# Shaping a minibinder for a NUDIX protein

The starting design is a helical minibinder of 72 residues, and modelling cannot place it confidently on its target, a NUDIX domain-containing protein from Neptunomonas concharum. All structures and outcomes here are computed predictions, untested by experiment.

Target sequence: MLYKKRRFFVKKRLNSTKSFVVGFLFNPSLTHVVLIEKNKPLWQKGRLNGLGGLVNDGESISNAISREVFEESGVMLPPQLWSQFHKTTNKDDKIVHYFFAVSSLANKAKSNEKEKVSLVSINQLPSNCLHDIKKLIMLAMGRMDCTSI

Starting design: MLTPEERQVLRDMLRFAGPALGVAERRKRRAAANPGDEELRRRTEAIVEGFIEQYAAFFPEVAAITRRLELR

Computed backbone of the complex, before any changes:
């Protein structure tokens, strides 16, 4: 099909590029972080990751992380409290935006869906974390130090 | 009619609570589409109640404005 698409201007391939958000919610003493045991996608099944998911069409990445965290954990943290600290782009044109937040609401995180949500000690990360989780947690904490006095 | 101050408070509420409100509304629609699913109904009620509790705790002034407008 030629798709004389009523394409407009430079609306290039936003539909072929998927954006994801992943958020790490730390307690105020920075000793624990909220993680979720993934059921999907298959390559993550049974592994711990930060809270997150797919960014919806027309949704800002800050709104997406706030939405996903509430949906998965019941914790309501406004978009403005999330700080982006990292971004990756893989070969399949998938972009992952990584955020952190610090709040005592980490202690109230619960499993709102079938995927288990838990508050995990940073010094005793479970062996089923995704392979990058420790590195990402350390990166987030390093960015917190750079923004303080 | 909303005052400028009341309009600003409501904008702040949408900025802060808008994502969670969207989740609650989507879950309500899913439960309505599946009326025989009792587990989905109970989970949806818990999510909506959790939203209301956090909404009231975070934004008491917005809740007060909303209540006043609904009663007027």
């Amino acid at each position: 099909m030629l798709y004389k698409k009523r394409r407009f201007f430079v609306k290039k391939r936003l539909n072929s590029t998927k954006s994801f958000v992943v958020g790490f919610l730390f307690n105020p003493s920075l000793t624990h972080v909220v993680l979720i045991e993934k059921n999907k996608p298959l390559w993550q099944k049974g592994r711990l990751n930060g809270l997150g998911g797919l960014v919806n069409d027309g949704e800002s990445i800050s709104n997406a992380i706030s939405r996903e965290v509430f949906e998965e954990s019941g914790v309501m943290l406004p978009p403005q409290l999330w700080s982006q600290f990292h971004k990756t782009t893989n070969k399949d044109d998938k972009i992952v935006h990584y955020f952190f937040a610090v709040s005592s609401l980490a202690n109230k995180a619960k499993s709102n869906e079938k995927e288990k949500v838990s508050l995990v000690s940073i010094n005793q990360l479970p062996s089923n974390c995704l392979h990058d989780i420790k590195k990402l947690i350390m990166l987030a904490m390093g960015r917190m130090d750079c923004t303080s006095i | 009619m909303l005052t400028p101050e009341e309009r600003q408070v409501l904008r702040d509420m949408l900025r802060f609570a808008g994502p969670a409100l969207g989740v609650a509304e989507r879950r309500k629609r899913r439960a309505a589409a599946n009326p025989g699913d009792e587990e989905l109904r109970r989970r949806t009620e818990a999510i909506v109640e959790g939203f209301i509790e956090q909404y009231a705790a975070f934004f008491p002034e917005v809740a007060a404005i909303t209540r006043r407008l609904e009663l007027r």

Each variant is made from, and compared with, the best design so far, called the parent sequence. Substituted residues belong to the binder, and the residues they touch belong to the target.

## Variant 1

Problem: With no reliable contacts to go on, what follows from Arg27 to Tyr in the first helix, Ala46 to Arg in the second and Ile65 to Thr in the third?

Solution: The trio is expected to help and becomes the parent sequence. The binder now settles, with Tyr27 hydrogen bonding to the target's Glu71 and Glu113 and packing against Glu71. Arg46 grazes Asn112, and Thr65 has no lasting partner. Tyr27 may be the anchor, but its effect is not isolated.

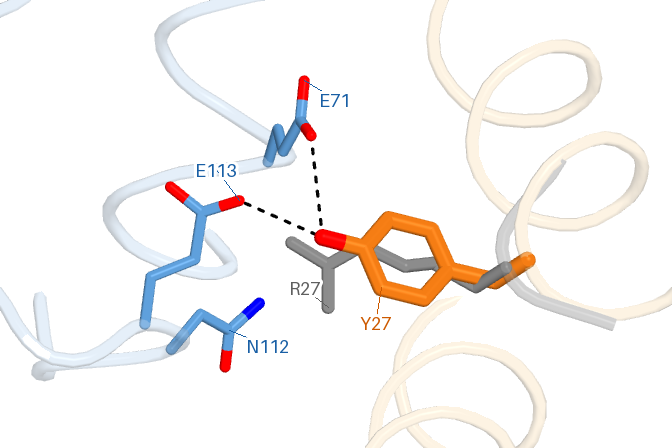
Arg27 to Tyr near target Glu71, Asn112 and Glu113, with the old side chain gray, the new one orange and target residues blue. In every panel, a dashed line is a polar contact in that particular model; the text goes by what most predictions agree on, which may be fewer bonds.

## Variant 2

Problem: In the first helix, Pro19 rests on the target's Asn63, Ser66, Arg67 and Pro79, while Arg26 forms a salt bridge with Glu71 near the like-charged Arg67. In the second, Gln54 packs on Met76 and hydrogen bonds to the Gly74 and Met76 backbone, and Phe58 has no stable contact. How do Pro19 to Trp, Arg26 to Trp, Gln54 to Ile and Phe58 to Val fare?

Solution: They are expected to hurt badly, and the binder loses its defined position. Tryptophan may overfill the proline's niche, and neither the salt bridge nor the glutamine's hydrogen bonds can survive.

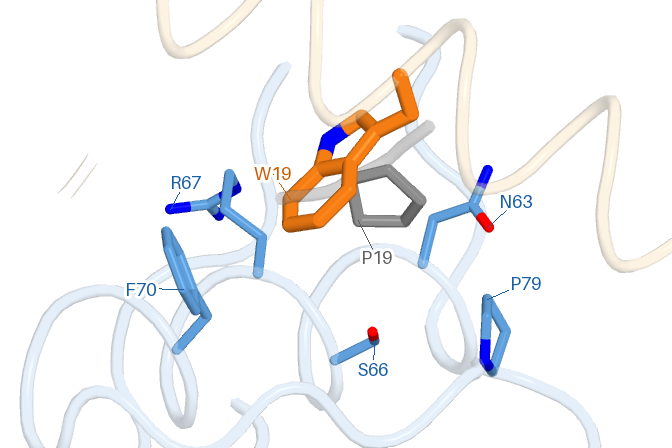
Pro19 to Trp, overlaid on the earlier pose, with target Asn63, Ser66, Arg67 and Pro79.

## Variant 3

Problem: Phe16, in the first helix, lies against the target's Pro78. What if Phe16 to His joins Gln54 to Ser, beside Met76, and Phe58 to His, at a position lacking steady contact?

Solution: This set is expected to hurt. No dependable placement remains, so contacts cannot show why.

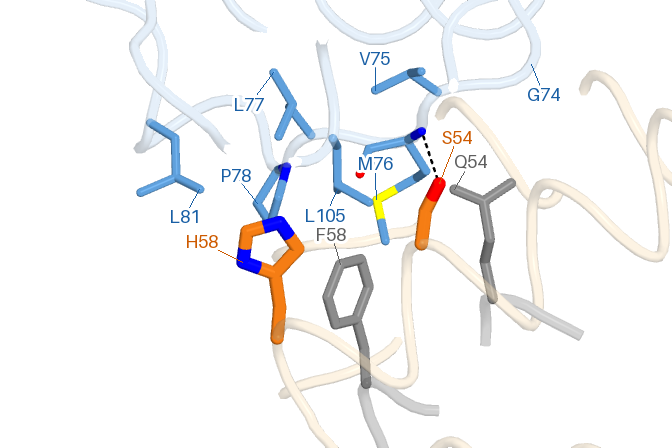
Gln54 to Ser and Phe58 to His beside target Gly74, Met76, Pro78 and Leu105.

## Variant 4

Problem: Ala20 and Phe51, from neighbouring helices, both pack against the target's Phe70 and Met76, while Tyr27 holds Glu71 and Glu113. What do Ala20 to Glu, Tyr27 to Asn and Phe51 to Met do?

Solution: The variant is expected to hurt severely, leaving its placement uncertain. Glutamate plausibly puts a charge on a greasy patch, and asparagine may fall short of tyrosine's partners.

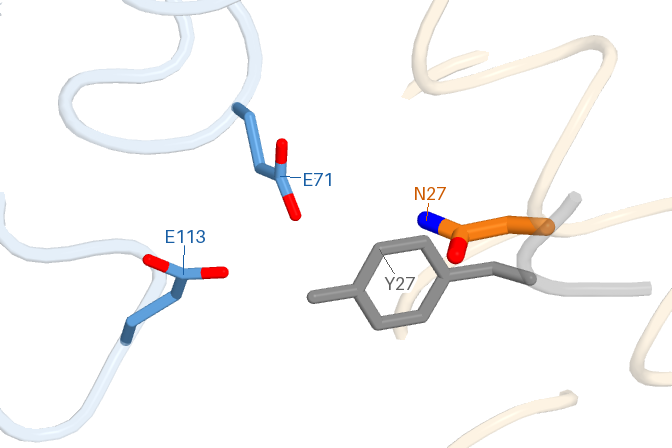
Tyr27 to Asn, superimposed on the earlier pose, with target Glu71 and Glu113.

## Variant 5

Problem: Arg46 only brushes the target's Asn112, and Phe59, in a loop, touches nothing consistently. Do Arg46 to Glu and Phe59 to Tyr matter?

Solution: They are expected to make little difference, and the parent sequence stays. Glu46 has no regular partner, while Tyr59 packs on Met76 and Pro78. The binder's Gln54 also reaches Val75, and its Phe58 reaches Pro78. Added contacts do not guarantee a better design.

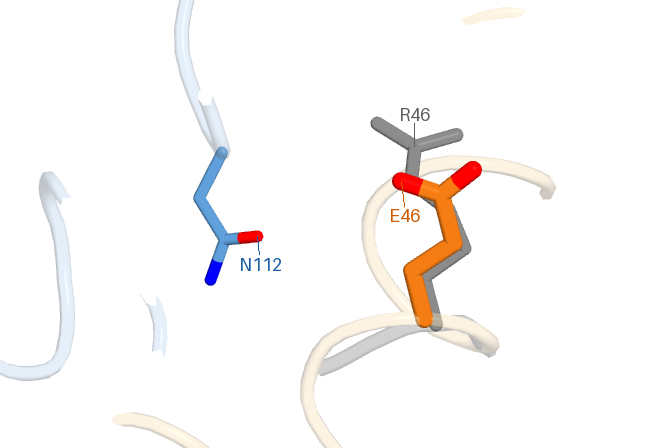
Arg46 to Glu near target Asn112.

## Variant 6

Problem: Phe16 covers the target's Pro78, and Phe51 covers Phe70 and Met76. What comes of Phe16 to Asn with Phe51 to Tyr?

Solution: Expect this pair to hurt greatly, with no convincing pose left. A hydroxyl at position 51 could be costly to bury among nonpolar groups, though the asparagine may contribute.

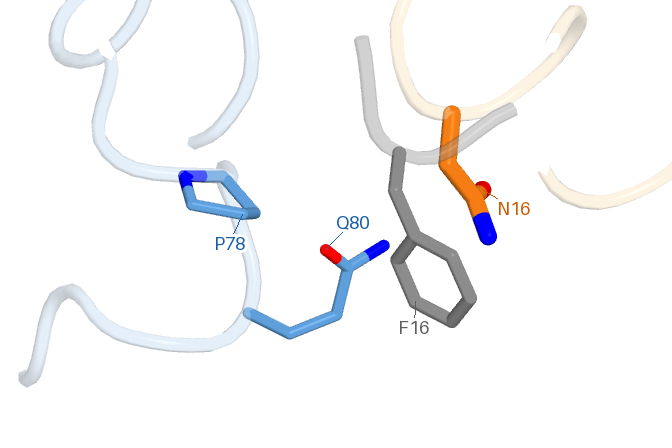
Phe16 to Asn, laid over the earlier pose, with target Pro78 and Gln80.

## Variant 7

Problem: Ala17 skims the target's Met76, Arg26 pairs with Glu71, Ile47 leans on Phe70, and Phe58 lacks a steady partner. How about Ala17 to Leu, Arg26 to Ser, Ile47 to Ala and Phe58 to Leu?

Solution: These are expected to hurt heavily, and the binder no longer settles. Losing the salt bridge, thinning the packing on Phe70 and crowding Met76 are all possible causes.

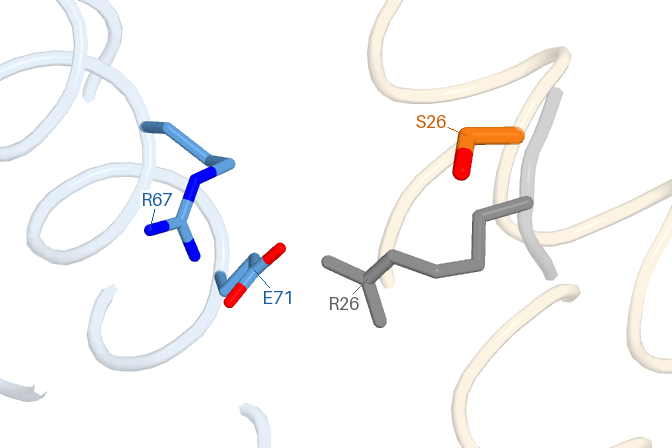
Arg26 to Ser beside target Arg67 and Glu71.

## Variant 8

Problem: Ala17, Ile47 and Phe51 line the target's Phe70 and Met76 patch, while Phe58 stays largely clear. What happens with Ala17 to Lys, Ile47 to Val, Phe51 to His and Phe58 to Tyr?

Solution: The combination is expected to hurt sharply. The pose becomes unreliable, perhaps because lysine and histidine bring polar groups to a hydrophobic surface.

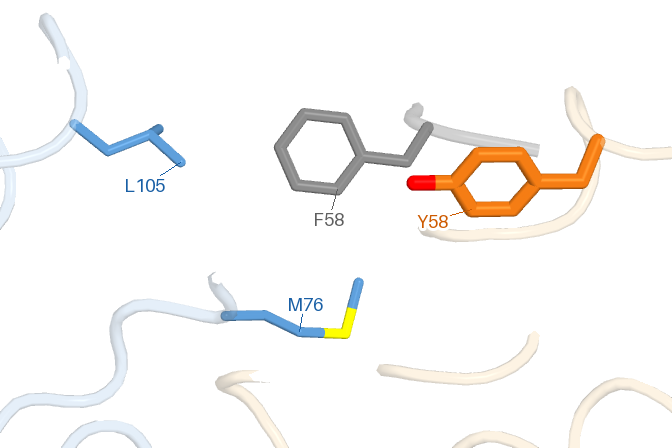
Phe58 to Tyr, overlaid on the earlier pose, with target Met76 and Leu105.

## Variant 9

Problem: Arg43 and Arg46 lightly touch the target's Asn112, and Arg43 also grazes Lys114. Ala20 and Phe51 sit on Phe70 and Met76. What results from Ala20 to Pro, Arg43 to Val, Arg46 to Lys and Phe51 to Ile?

Solution: Together they are expected to hurt a great deal, and no clear placement emerges. Proline may distort the first helix, and isoleucine lacks phenylalanine's broad, flat face.

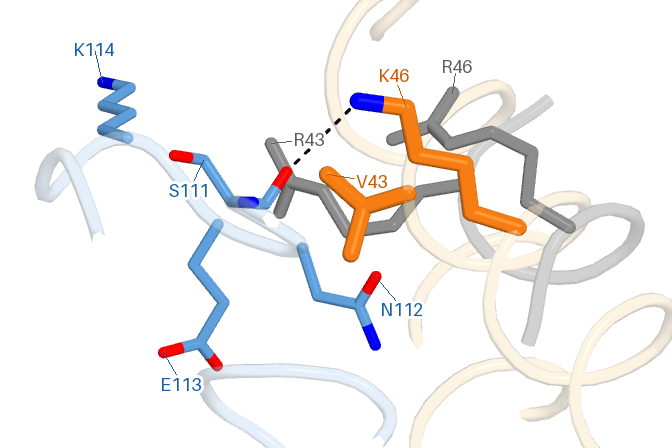
Arg46 to Lys and Arg43 to Val near target Ser111, Asn112, Glu113 and Lys114.

## Variant 10

Problem: Gln54 hydrogen bonds to the target backbone at Gly74 and Met76, and Phe58 still has no firm contact. How does Gln54 to Ser work with Phe58 to Ile?

Solution: The pair is expected to help, and both are carried forward. Ser54 keeps the packing and backbone hydrogen bond at Met76, while Ile58 packs on Pro78 and Leu105. The binder's Tyr55 gains Met76 as its Tyr27 lets go of Glu71. Smaller side chains may let the second helix sit closer.

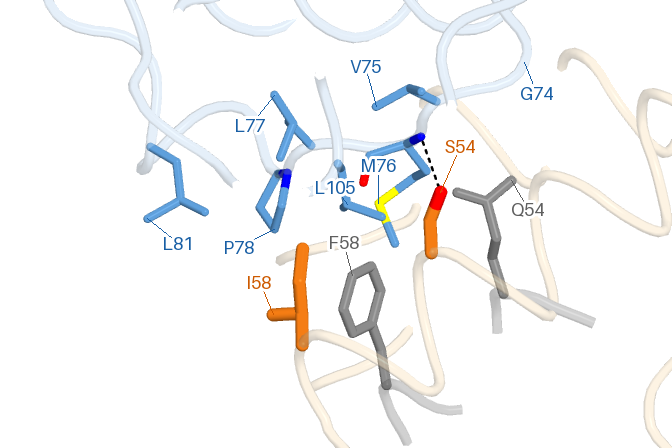
Gln54 to Ser and Phe58 to Ile beside target Gly74, Met76, Pro78 and Leu105.

## Variant 11

Problem: Phe16 now touches the target's Pro78 and Gln80, Tyr27 hydrogen bonds to Glu113, Ile47 contacts Phe70 and Asn112, and Tyr55 rests on Met76. What do Phe16 to His, Tyr27 to Arg, Ile47 to Thr and Tyr55 to Phe bring?

Solution: They are expected to hurt badly, although a pose survives. His16 packs on Pro79 and hydrogen bonds to Gln80, Arg27 forms a salt bridge with Glu113, Thr47 keeps Phe70, and Phe55 keeps Met76. The second helix gains contact with Leu105, but the binder's Arg15, Ala17 and Pro19 lose Gln80, Met76 and Pro79, respectively. The first helix may have shifted, though the contacts single out no cause.

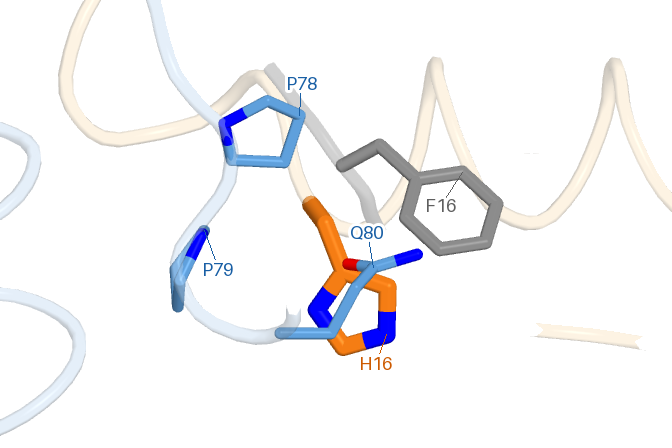
Phe16 to His beside target Pro78, Pro79 and Gln80.

## Variant 12

Problem: Pro19 occupies its niche by the target's Ser66 and Arg67, Arg26 pairs with Glu71, and Arg46 skims Lys110 through Asn112. Where do Pro19 to Ser, Arg26 to Tyr and Arg46 to Glu lead?

Solution: This variant is expected to hurt severely and cannot be positioned reliably. Glu46 was tolerated in variant 5, so suspicion falls on the lost proline packing and salt bridge.

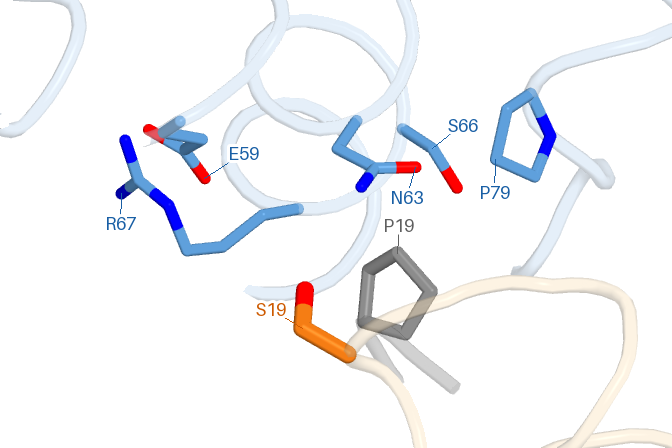
Pro19 to Ser, superimposed on the earlier pose, with target Asn63, Ser66, Arg67 and Pro79.

## Variant 13

Problem: Phe16 lies on the target's Pro78 and Gln80, Arg26 and Glu53 form salt bridges with Glu71 and Lys108, respectively, and Ala57 grazes Leu105. What about Phe16 to Leu, Arg26 to Lys, Glu53 to Gln and Ala57 to Gly?

Solution: Mild as they look, these are expected to hurt greatly, leaving no settled pose. Glutamine gives up a charge pair, glycine can loosen a helix, and lysine may not reproduce arginine's geometry.

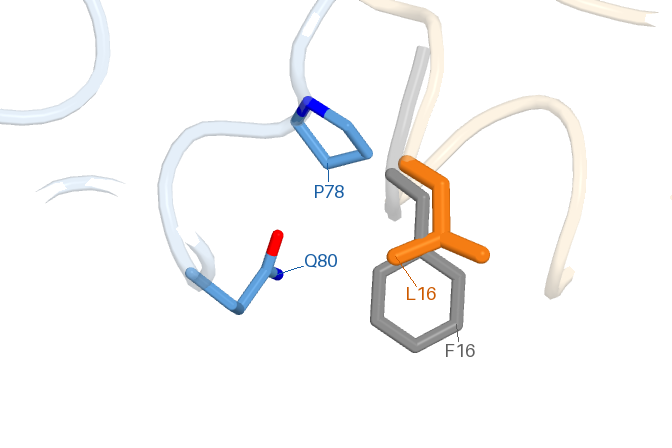
Phe16 to Leu near target Pro78 and Gln80.

## Variant 14

Problem: Leu10 and Leu14, in the first helix, have no lasting target contact, while Ile58 packs on Pro78 and Leu105. What is the effect of Leu10 to Tyr, Leu14 to Gln and Ile58 to His?

Solution: They are expected to help greatly and enter the parent sequence. His58 hydrogen bonds to the Met76 backbone and packs on Met76 and Leu105, while Tyr10 and Gln14 stay off the interface. The binder's Arg46 and Ser54 gain hydrogen bonds to the Asn112 and Gly74 backbone, respectively. Its Phe16 trades Gln80 for Met76, and its Arg15 also releases Gln80. Histidine's mix of ring and polar nitrogen probably suits this spot, but it also appeared in the poorer variant 3, so context seems to matter.

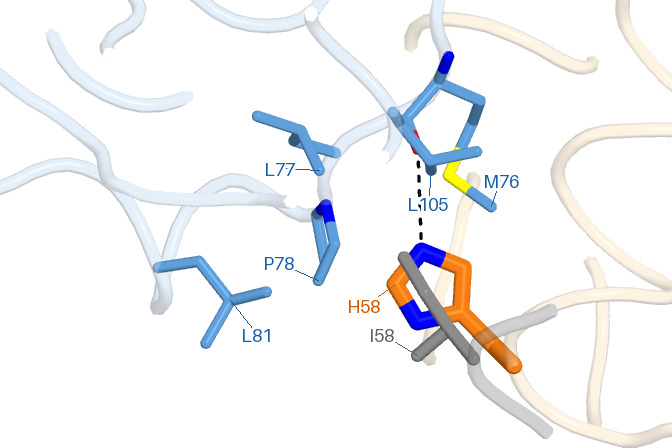
Ile58 to His among target Met76, Leu77, Pro78, Leu81 and Leu105.

## Variant 15

Problem: Ile47 packs against the target's Phe70. What does Ile47 to Thr do alone?

Solution: This substitution is expected to help and is kept. Thr47 retains Phe70 and adds a hydrogen bond to Asn112, likely because it offers both a methyl and a hydroxyl. The binder's Ala24 gains Phe70 and its His58 gains Pro78, while Phe16 loses its packing and Ser54 its bond to Gly74. Variant 11's decline therefore probably arose from its other substitutions or its different parent sequence.

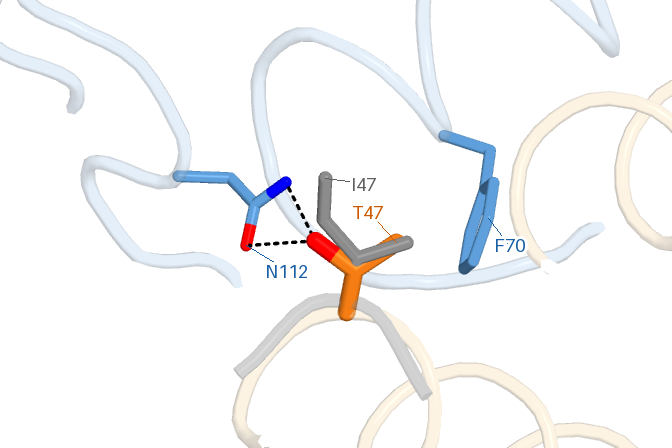
Ile47 to Thr beside target Phe70 and Asn112.

## Variant 16

Problem: Phe16 now only skims the target's Pro78 through Gln80, and Ala57 grazes Leu105. The binder's Asp12 and Glu70 have no steady partners. How do Asp12 to Glu, Phe16 to His, Ala57 to His and Glu70 to Met fare?

Solution: All four are retained, as the set is expected to help. His57 packs on Leu105, His16 remains peripheral, and Glu12 and Met70 make no regular contact. The binder's Ser54 gains Val75, while its Phe51 loses Met76. Better coverage of Leu105 is a plausible, though not isolated, reason.

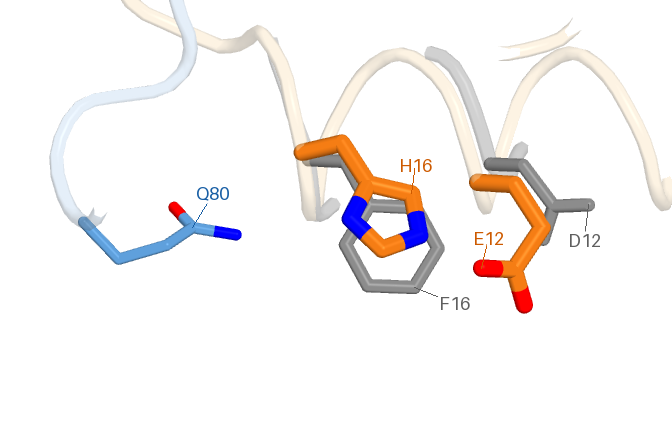
Phe16 to His and Asp12 to Glu near target Gln80.

## Variant 17

Problem: His16 lightly touches the target's Pro78, Pro79 and Gln80. Does His16 to Asn change anything?

Solution: It is expected to neither help nor hurt, so His16 stays. Asn16 brushes the same residues, and the binder's Arg46 loses its hydrogen bond to the Asn112 backbone. Position 16 seems too marginal by now for a ring to matter.

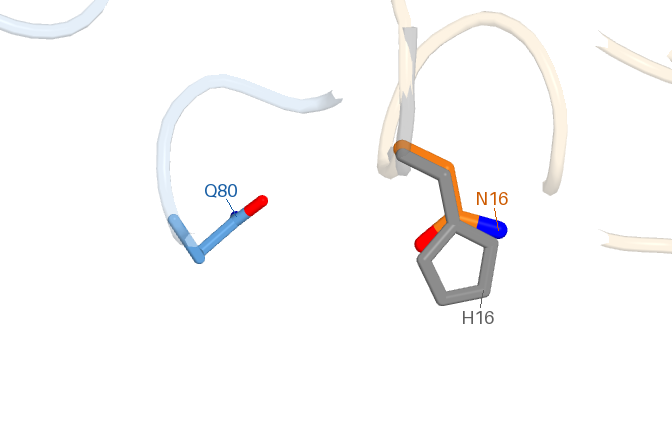
His16 to Asn near target Gln80.

## What the predictions favor

Variant 16 is the best overall. It is predicted to be far better than the start, with a confidently modelled interface.

Final design: MLTPEERQVYREMQRHAGPALGVAERYKRRAAANPGDEELRRRTERTVEGFIESYAHHFPEVAATTRRLMLR

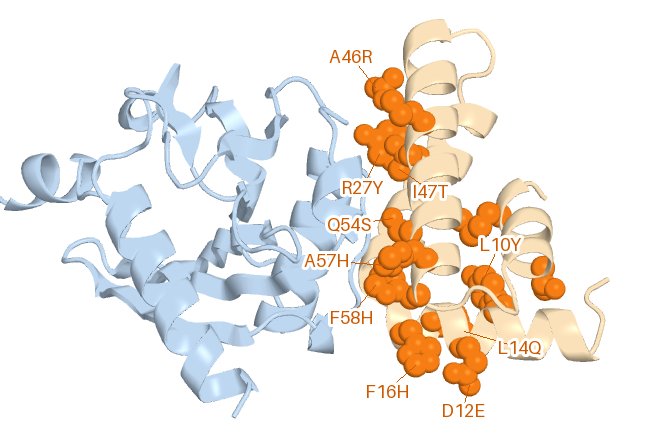
The final complex, with the target pale blue, the binder pale orange and side chains that differ from the start as orange spheres.

The predictions favor a nonpolar centre over the target's Phe70 and Met76, supplied by the binder's small Ala17 and Ala20, its Val23, and its aromatic Phe51 and Tyr55. The binder's compact Pro19 fits against the target's Asn63, Ser66, Arg67 and Pro79.

Around that centre, they favor side chains that both pack and hydrogen bond. The binder's Ser54 and His58 engage the target's Met76 backbone, while its Thr47 and Arg46 reach Asn112. Its His57 and His58 cover the target's Leu105.

Avoid bulk or charge at binder positions 17 and 20, and be wary of replacing Pro19, Arg26, Tyr27 or Phe51. Every such variant is predicted to be much poorer, though each carries other substitutions too, and Arg26 and Tyr27 are not among the final design's main contacts.